Side-chain changes in a minibinder against a Bradyrhizobium ubiquitin-like protease domain

The binder covered a largely hydrophobic surface formed by a strand near the target's N-terminus and a neighboring helix. The target was a ubiquitin-like protease family domain from Bradyrhizobium, and the binder was 63 residues long. All structures and shifts in binding described here came from computation, not experiment.

Target sequence: MADFLFLPVNDASATDLNRRGSHWSFLLVDRRVRGRLVAYHYDSVLGYNDRFAATIAERVGANLQDAPISQQRNEYDCGVFVVDGTRALVSRLAAGPQPDLNLRNLVVDRRAL

Starting binder: MSTVERFNDVFDKVLASGKYELLGIAVIPDDPPIFYIYVKRLSTGEKFAIKISKDGVRWYKLN

Computed backbone of the complex, before any changes:
Amino acid sequence: MADFLFLPVNDASATDLNRRGSHWSFLLVDRRVRGRLVAYHYDSVLGYNDRFAATIAERVGANLQDAPISQQRNEYDCGVFVVDGTRALVSRLAAGPQPDLNLRNLVVDRRAL
Amino acid sequence: MSTVERFNDVFDKVLASGKYELLGIAVIPDDPPIFYIYVKRLSTGEKFAIKISKDGVRWYKLN
Repeated sequence: MADFLFLPVNDASATDLNRRGSHWSFLLVDRRVRGRLVAYHYDSVLGYNDRFAATIAERVGANLQDAPISQQRNEYDCGVFVVDGTRALVSRLAAGPQPDLNLRNLVVDRRAL
Repeated sequence: MSTVERFNDVFDKVLASGKYELLGIAVIPDDPPIFYIYVKRLSTGEKFAIKISKDGVRWYKLN
């Protein structure tokens, strides 16, 4: 069991049709060291989903850490950051045992969606 | 194609379809790696695990 888990994080607003109130981020949970799980939180609007990420991290028994990711400049591109961030990290995880988890230079491509 | 390329193809197609909600992704970084994409079909609420491995792509219905 040396698994990684990507978990979407959402502030969930099913009663609010205003897309500005709904925000996605994600966790990468590193489960390689049994009993020492770390959840890296990637949020393209820094701090926005911190409390929701903390709830998920507690639920899975992981120590929460903020992780660097480029910051979105509009109110609706968070999904693109989740998709492109996931893609980049998956590629890095497949390439070796010590992947670079830094997404500060992530370039997002809306057309890929 | 590599298993990573296969993952990217499936991931892109699933998300572009607009038919599924992403629930999570599991990565087993073996040689070659194994990926699971967990989704919910929006029209029915049915949940699936999409396994991507050297043997191809398989969908498993979850209960």

At the start, the binder's first strand paired with the target's strand at Phe4 and Phe6, while its helix lay against target Val83, Thr86, Arg87, Val90 and Ser91. Each mutant was made from, and compared with, the parent sequence, meaning the best design up to that point. Changes always refer to binder residues.

1. D12S replaced a helix aspartate that formed a salt bridge with target Arg87. Predicted affinity rose, and the mutant became the parent sequence. Ser12 hydrogen-bonded to Arg87, and binder Phe11 gained contact with the same arginine. The smaller polar group may have let Arg87 settle against the ring.

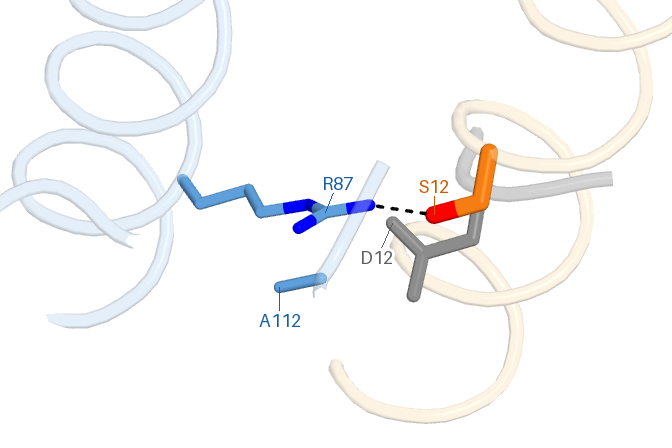
D12S near target Arg87 and Ala112, with the old side chain in gray, the new one in orange and target residues in blue. In every panel, a dashed line is a polar contact in that particular model; the text goes by what most predictions agree on, which may be fewer bonds.

2. F11L changed the helix residue that rested against target Val83, Thr86 and Arg87. The mutant was inferior by the score and was dropped. Leu11 only grazed Arg87, suggesting that leucine was too small to span this patch.

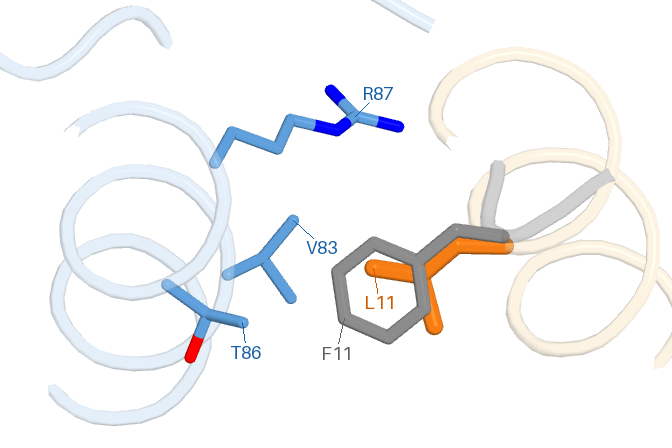
F11L with target Val83, Thr86 and Arg87.

3. I25L altered a first-strand residue that lay against target Phe6 and shared a backbone hydrogen bond with it. Predicted affinity fell sharply, so Ile25 stayed. Leucine kept both interactions, leaving the loss unexplained by contacts. Isoleucine branches at its beta carbon, which suits strands and may have steadied the pairing.

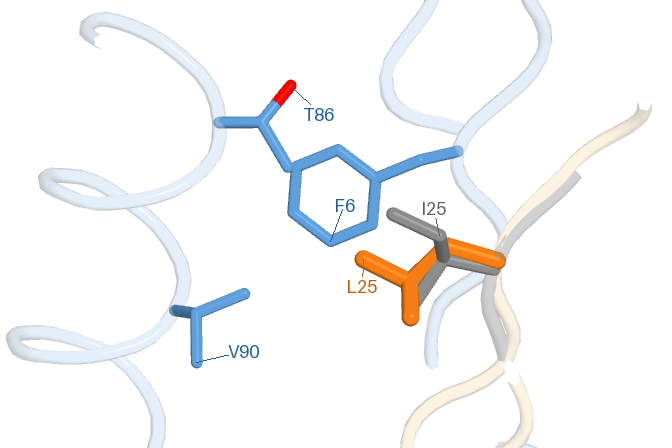
I25L with target Phe6, Thr86 and Val90.

4. F35T removed a second-strand ring that covered target Val90. Predicted affinity fell, and the change was discarded. Thr35 made no lasting target contact, and binder Pro29 lost target Phe4, although binder Phe7 gained Arg87. Threonine was probably too short to reach Val90.

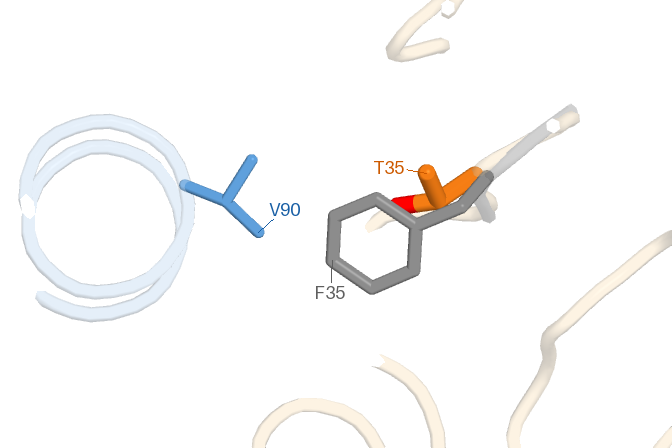
F35T beside target Val90.

5. F7I/I28Q/F35H changed two residues touching target Val90, Phe7 and Phe35, along with Ile28, which met target Ala2. The score was about level, and the parent sequence was retained. Ile7 and His35 both held Val90, with His35 also reaching Ala94, while Gln28 skimmed the target's first three residues. Preserved cover over Val90 may explain the tolerance, though opposing effects could have cancelled.

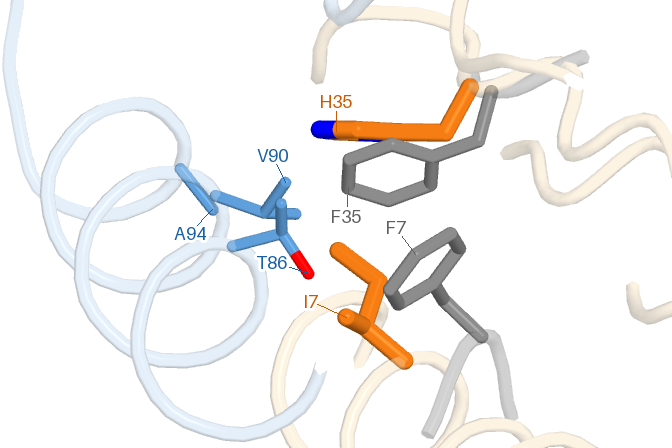
F35H and F7I with target Thr86, Val90 and Ala94.

6. L15F enlarged a helix residue that lightly brushed target Val83. By the score this mutant was inferior, and Leu15 remained. Phe15 made fuller contact with Val83, so extra contact alone was no benefit; the rigid ring may have fitted awkwardly.

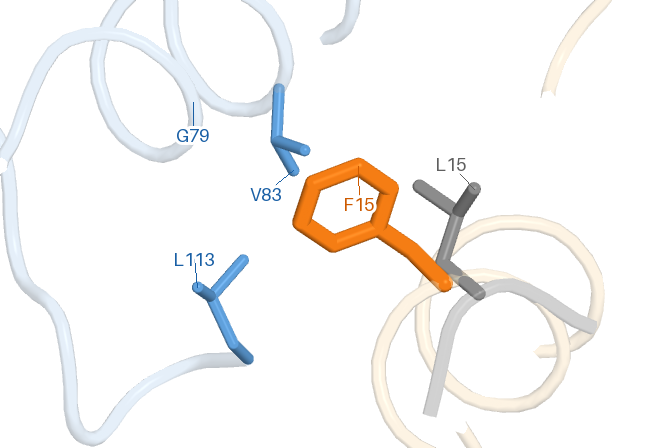
L15F with target Gly79, Val83 and Leu113.

7. N8F/I25L combined a change at helix Asn8, in marginal contact with target Arg87, with leucine at the position facing target Phe6. A large fall in predicted affinity ruled it out. Phe8 lay against Arg87 and Val90 and Leu25 kept its contacts, but binder Phe11 lost Val83. I25L had done similar damage alone, so the effect of Phe8 was unclear.

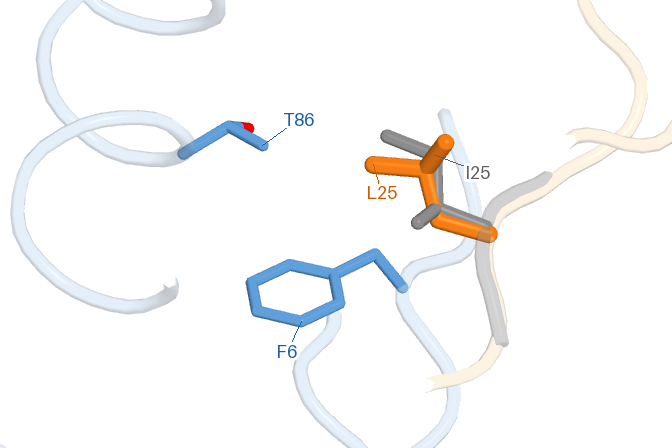
I25L with target Phe6 and Thr86.

8. P33F replaced a loop proline that sat against target Ala94. The mutant proved superior by the score and was carried forward. Phe33 reached both Leu93 and Ala94, plausibly burying more of the target helix's hydrophobic end. Nearby, binder Val27 traded Leu93 for target Phe4, which binder Pro29 released.

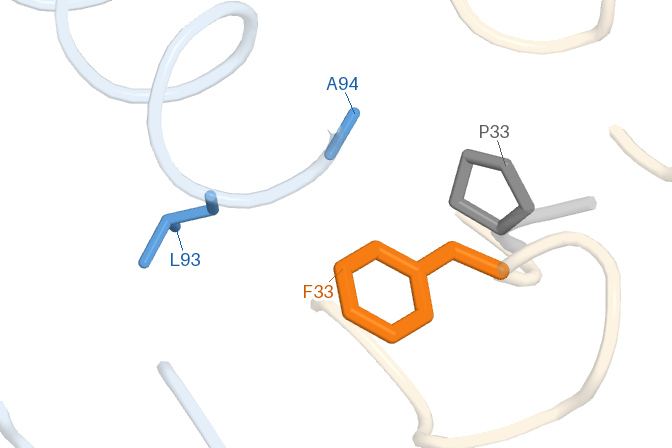
P33F with target Leu93 and Ala94.

9. L22R/I28V changed two first-strand residues: Leu22, which grazed target Pro8, and Ile28, which contacted target Ala2. Predicted affinity dropped steeply, and neither was kept. The binder could not be placed reliably, so its new contacts were unknown. A charge near nonpolar Pro8 might have been costly, but neither change was tested alone.

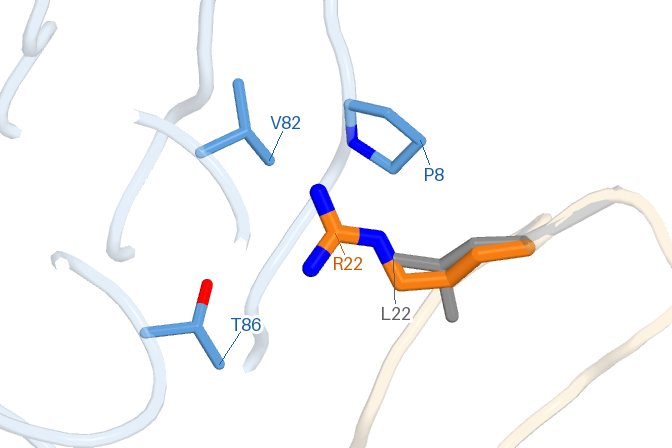
L22R, overlaid on the parent's pose, with target Pro8, Val82 and Thr86.

10. I28K put a positive charge in place of the isoleucine touching target Ala2. Predicted affinity declined, leaving the parent sequence in place. Lys28 hydrogen-bonded to the backbone of target Met1 and binder Pro29 regained target Phe4, but binder Val27 lost it. Binder Asp30 also came close to target Asp3, and repulsion between these acids may have outweighed the new bond.

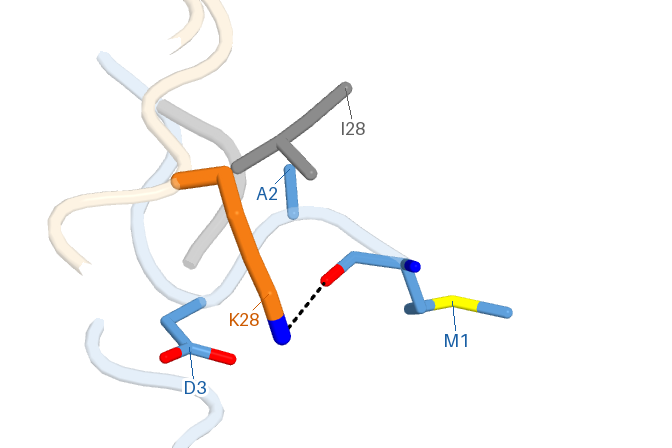
I28K with target Met1, Ala2 and Asp3.

11. E21Q/P29Q placed glutamines at Glu21, a strand residue just reaching target Trp24, and Pro29, a loop residue against target Asp3. Predicted affinity rose, and both changes entered the parent sequence. Gln21 had no stable target contact, and binder Ile28 loosened from Ala2. Gln29 lay against Asp3 and Phe4 and hydrogen-bonded to Asp3 through its backbone. Unlike proline, glutamine has a backbone NH to donate, making P29Q the likelier contributor, though it was not isolated.

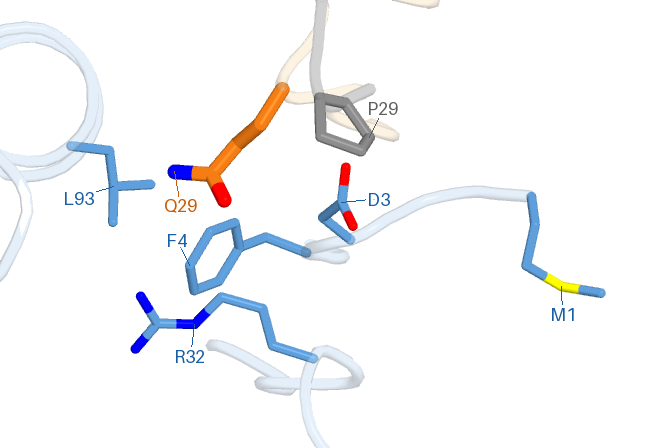
P29Q with target Met1, Asp3, Phe4, Arg32 and Leu93.

12. G24A added a methyl group to a strand position in faint contact with target Phe6, Leu7 and Pro8. Predicted affinity was essentially unchanged, and the change was not adopted here. Ala24 made the same light contacts, apparently fitting without adding much.

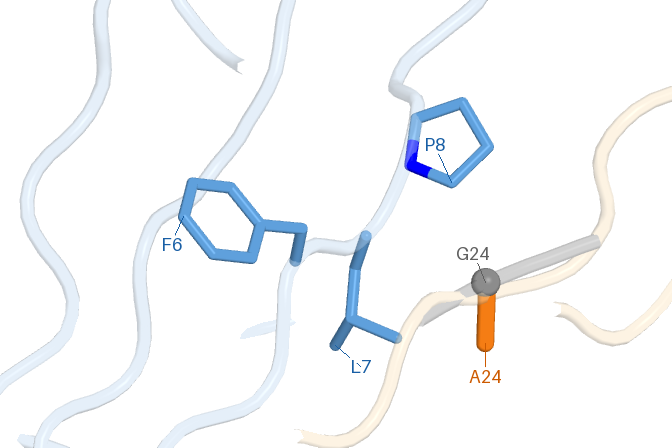
G24A with target Phe6, Leu7 and Pro8.

13. F11L/F33P/K61R changed Phe11, against target Val83, Thr86 and Arg87; Phe33, against Leu93 and Ala94; and Lys61, which had no lasting target contact. The score held about steady, so the parent sequence stood. Leu11 and Arg61 made no stable target contacts and Pro33 merely brushed Ala94, but binder Gln29 gained a hydrogen bond to the backbone of target Leu93. That bond may have offset the lost packing.

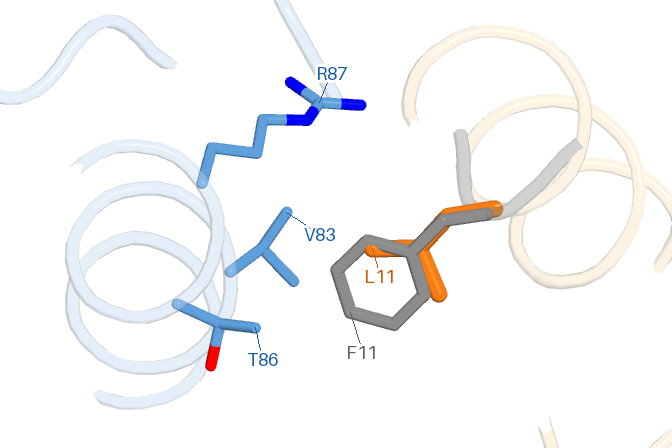
F11L with target Val83, Thr86 and Arg87.

14. I28T/F35H/L42K altered Ile28, by now only skimming the target's first three residues; Phe35, over target Val90; and Leu42, a loop residue without stable target contact. The mutant was far inferior by the score and was set aside. Thr28 and Lys42 behaved like their predecessors, but His35 scarcely reached Val90. Binder Val27 lost target Phe4, binder Phe33 lost Leu93, and binder Asp30 approached target Asp3. Thinner packing and repulsion could both have contributed, despite Gln29 bonding to Leu93.

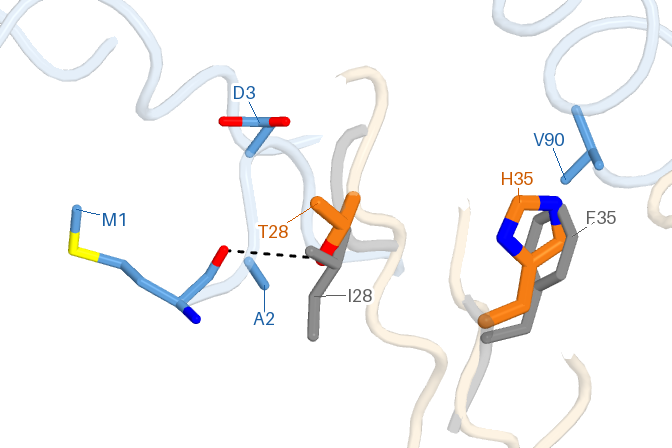
I28T and F35H with target Met1, Ala2, Asp3 and Val90.

15. I25M/K40T changed the isoleucine paired with target Phe6 and a second-strand lysine with no persistent target contact. Predicted affinity fell, and the pair was rejected. Met25 kept the backbone bond and side-chain contact, and Thr40 stayed clear of the target. Contacts again gave no explanation, but methionine, like leucine, lacks beta branching.

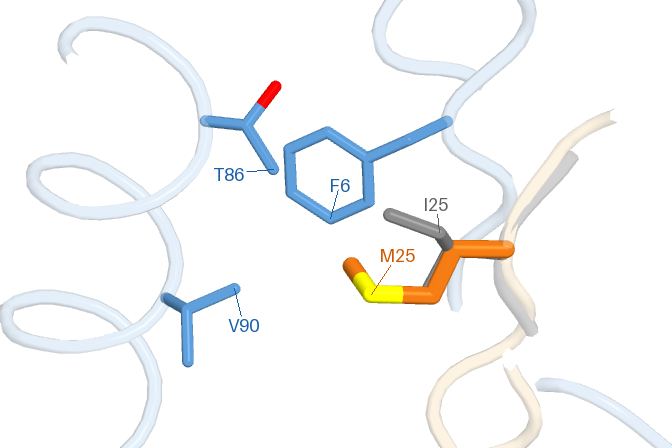
I25M with target Phe6, Thr86 and Val90.

16. G24A/F33P/K47E changed Gly24, lightly touching target Phe6, Leu7 and Pro8; Phe33, against Leu93 and Ala94; and Lys47, a third-strand residue without stable target contact. This mutant was superior by the score and became the parent sequence. Ala24 additionally brushed target Leu5, Pro33 kept Ala94, and Glu47 stayed off the target. Binder Leu15 settled against Val83, binder Leu22 met Pro8, and Gln29 bonded to the Leu93 backbone, perhaps making Phe33 dispensable. No single change could be credited.

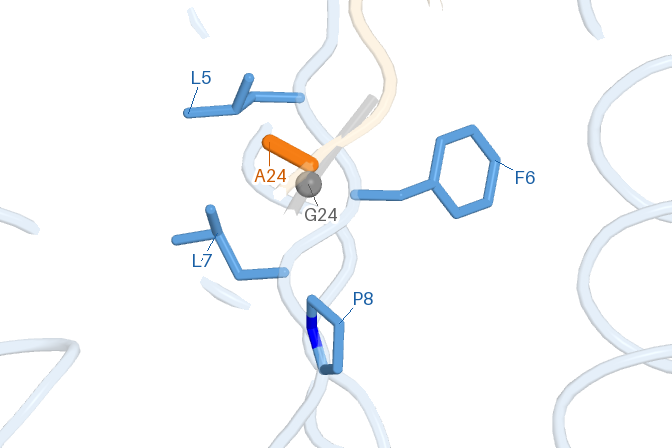
G24A with target Leu5, Phe6, Leu7 and Pro8.

17. A26N put a larger, polar side chain at a strand position that grazed target Ala2, Phe4 and Leu5. Predicted affinity went down, and Ala26 was retained. Asn26 pressed against Ala2, while binder Leu22 lost target Pro8. Asparagine, a poor strand former, may have disturbed the pairing.

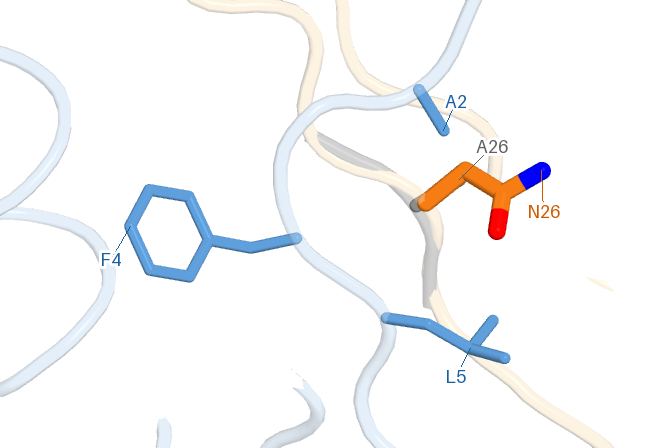
A26N with target Ala2, Phe4 and Leu5.

The best design overall was mutant 16, which differed from the start by D12S/E21Q/G24A/P29Q/K47E. It was far superior to the starting binder by the score, and its interface was modelled with confidence.

Final binder: MSTVERFNDVFSKVLASGKYQLLAIAVIQDDPPIFYIYVKRLSTGEEFAIKISKDGVRWYKLN

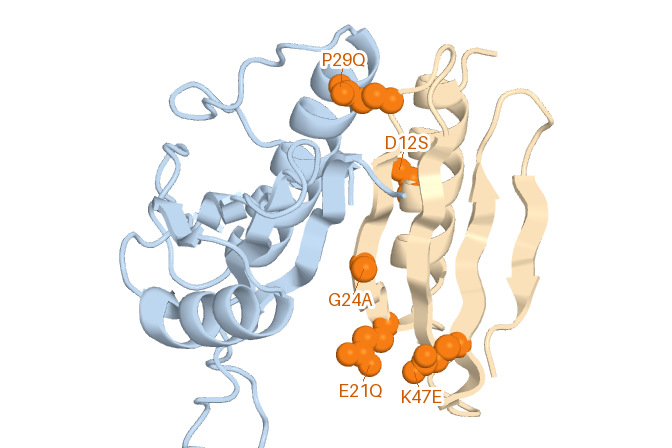
The final complex, with the target in pale blue, the binder in pale orange and side chains that differ from the start as orange spheres.

Along the target's strand, the predictions favored backbone pairing with Asp3, Phe4 and Phe6, with beta-branched binder Ile25 and Val27 against Phe6 and nonpolar Leu22 at Pro8. They favored small residues at binder positions 24 and 26, and Gln29, which bonded to target Asp3 and the backbones of Leu93 and Gly96.

On the target's helix, the predictions favored hydrophobic cover: binder Phe11 over Val83, Thr86 and Arg87, Leu15 beside Val83, and Phe7 and Phe35 over Val90. Small, polar Ser12 suited Arg87 better than aspartate did, and either proline or phenylalanine at position 33 could serve at Ala94. The changes to avoid, on these predictions, were leucine or probably methionine at 25, a shortened side chain at 11 or 35, phenylalanine at 15, asparagine at 26, lysine at 28, and any that drew binder Asp30 toward target Asp3.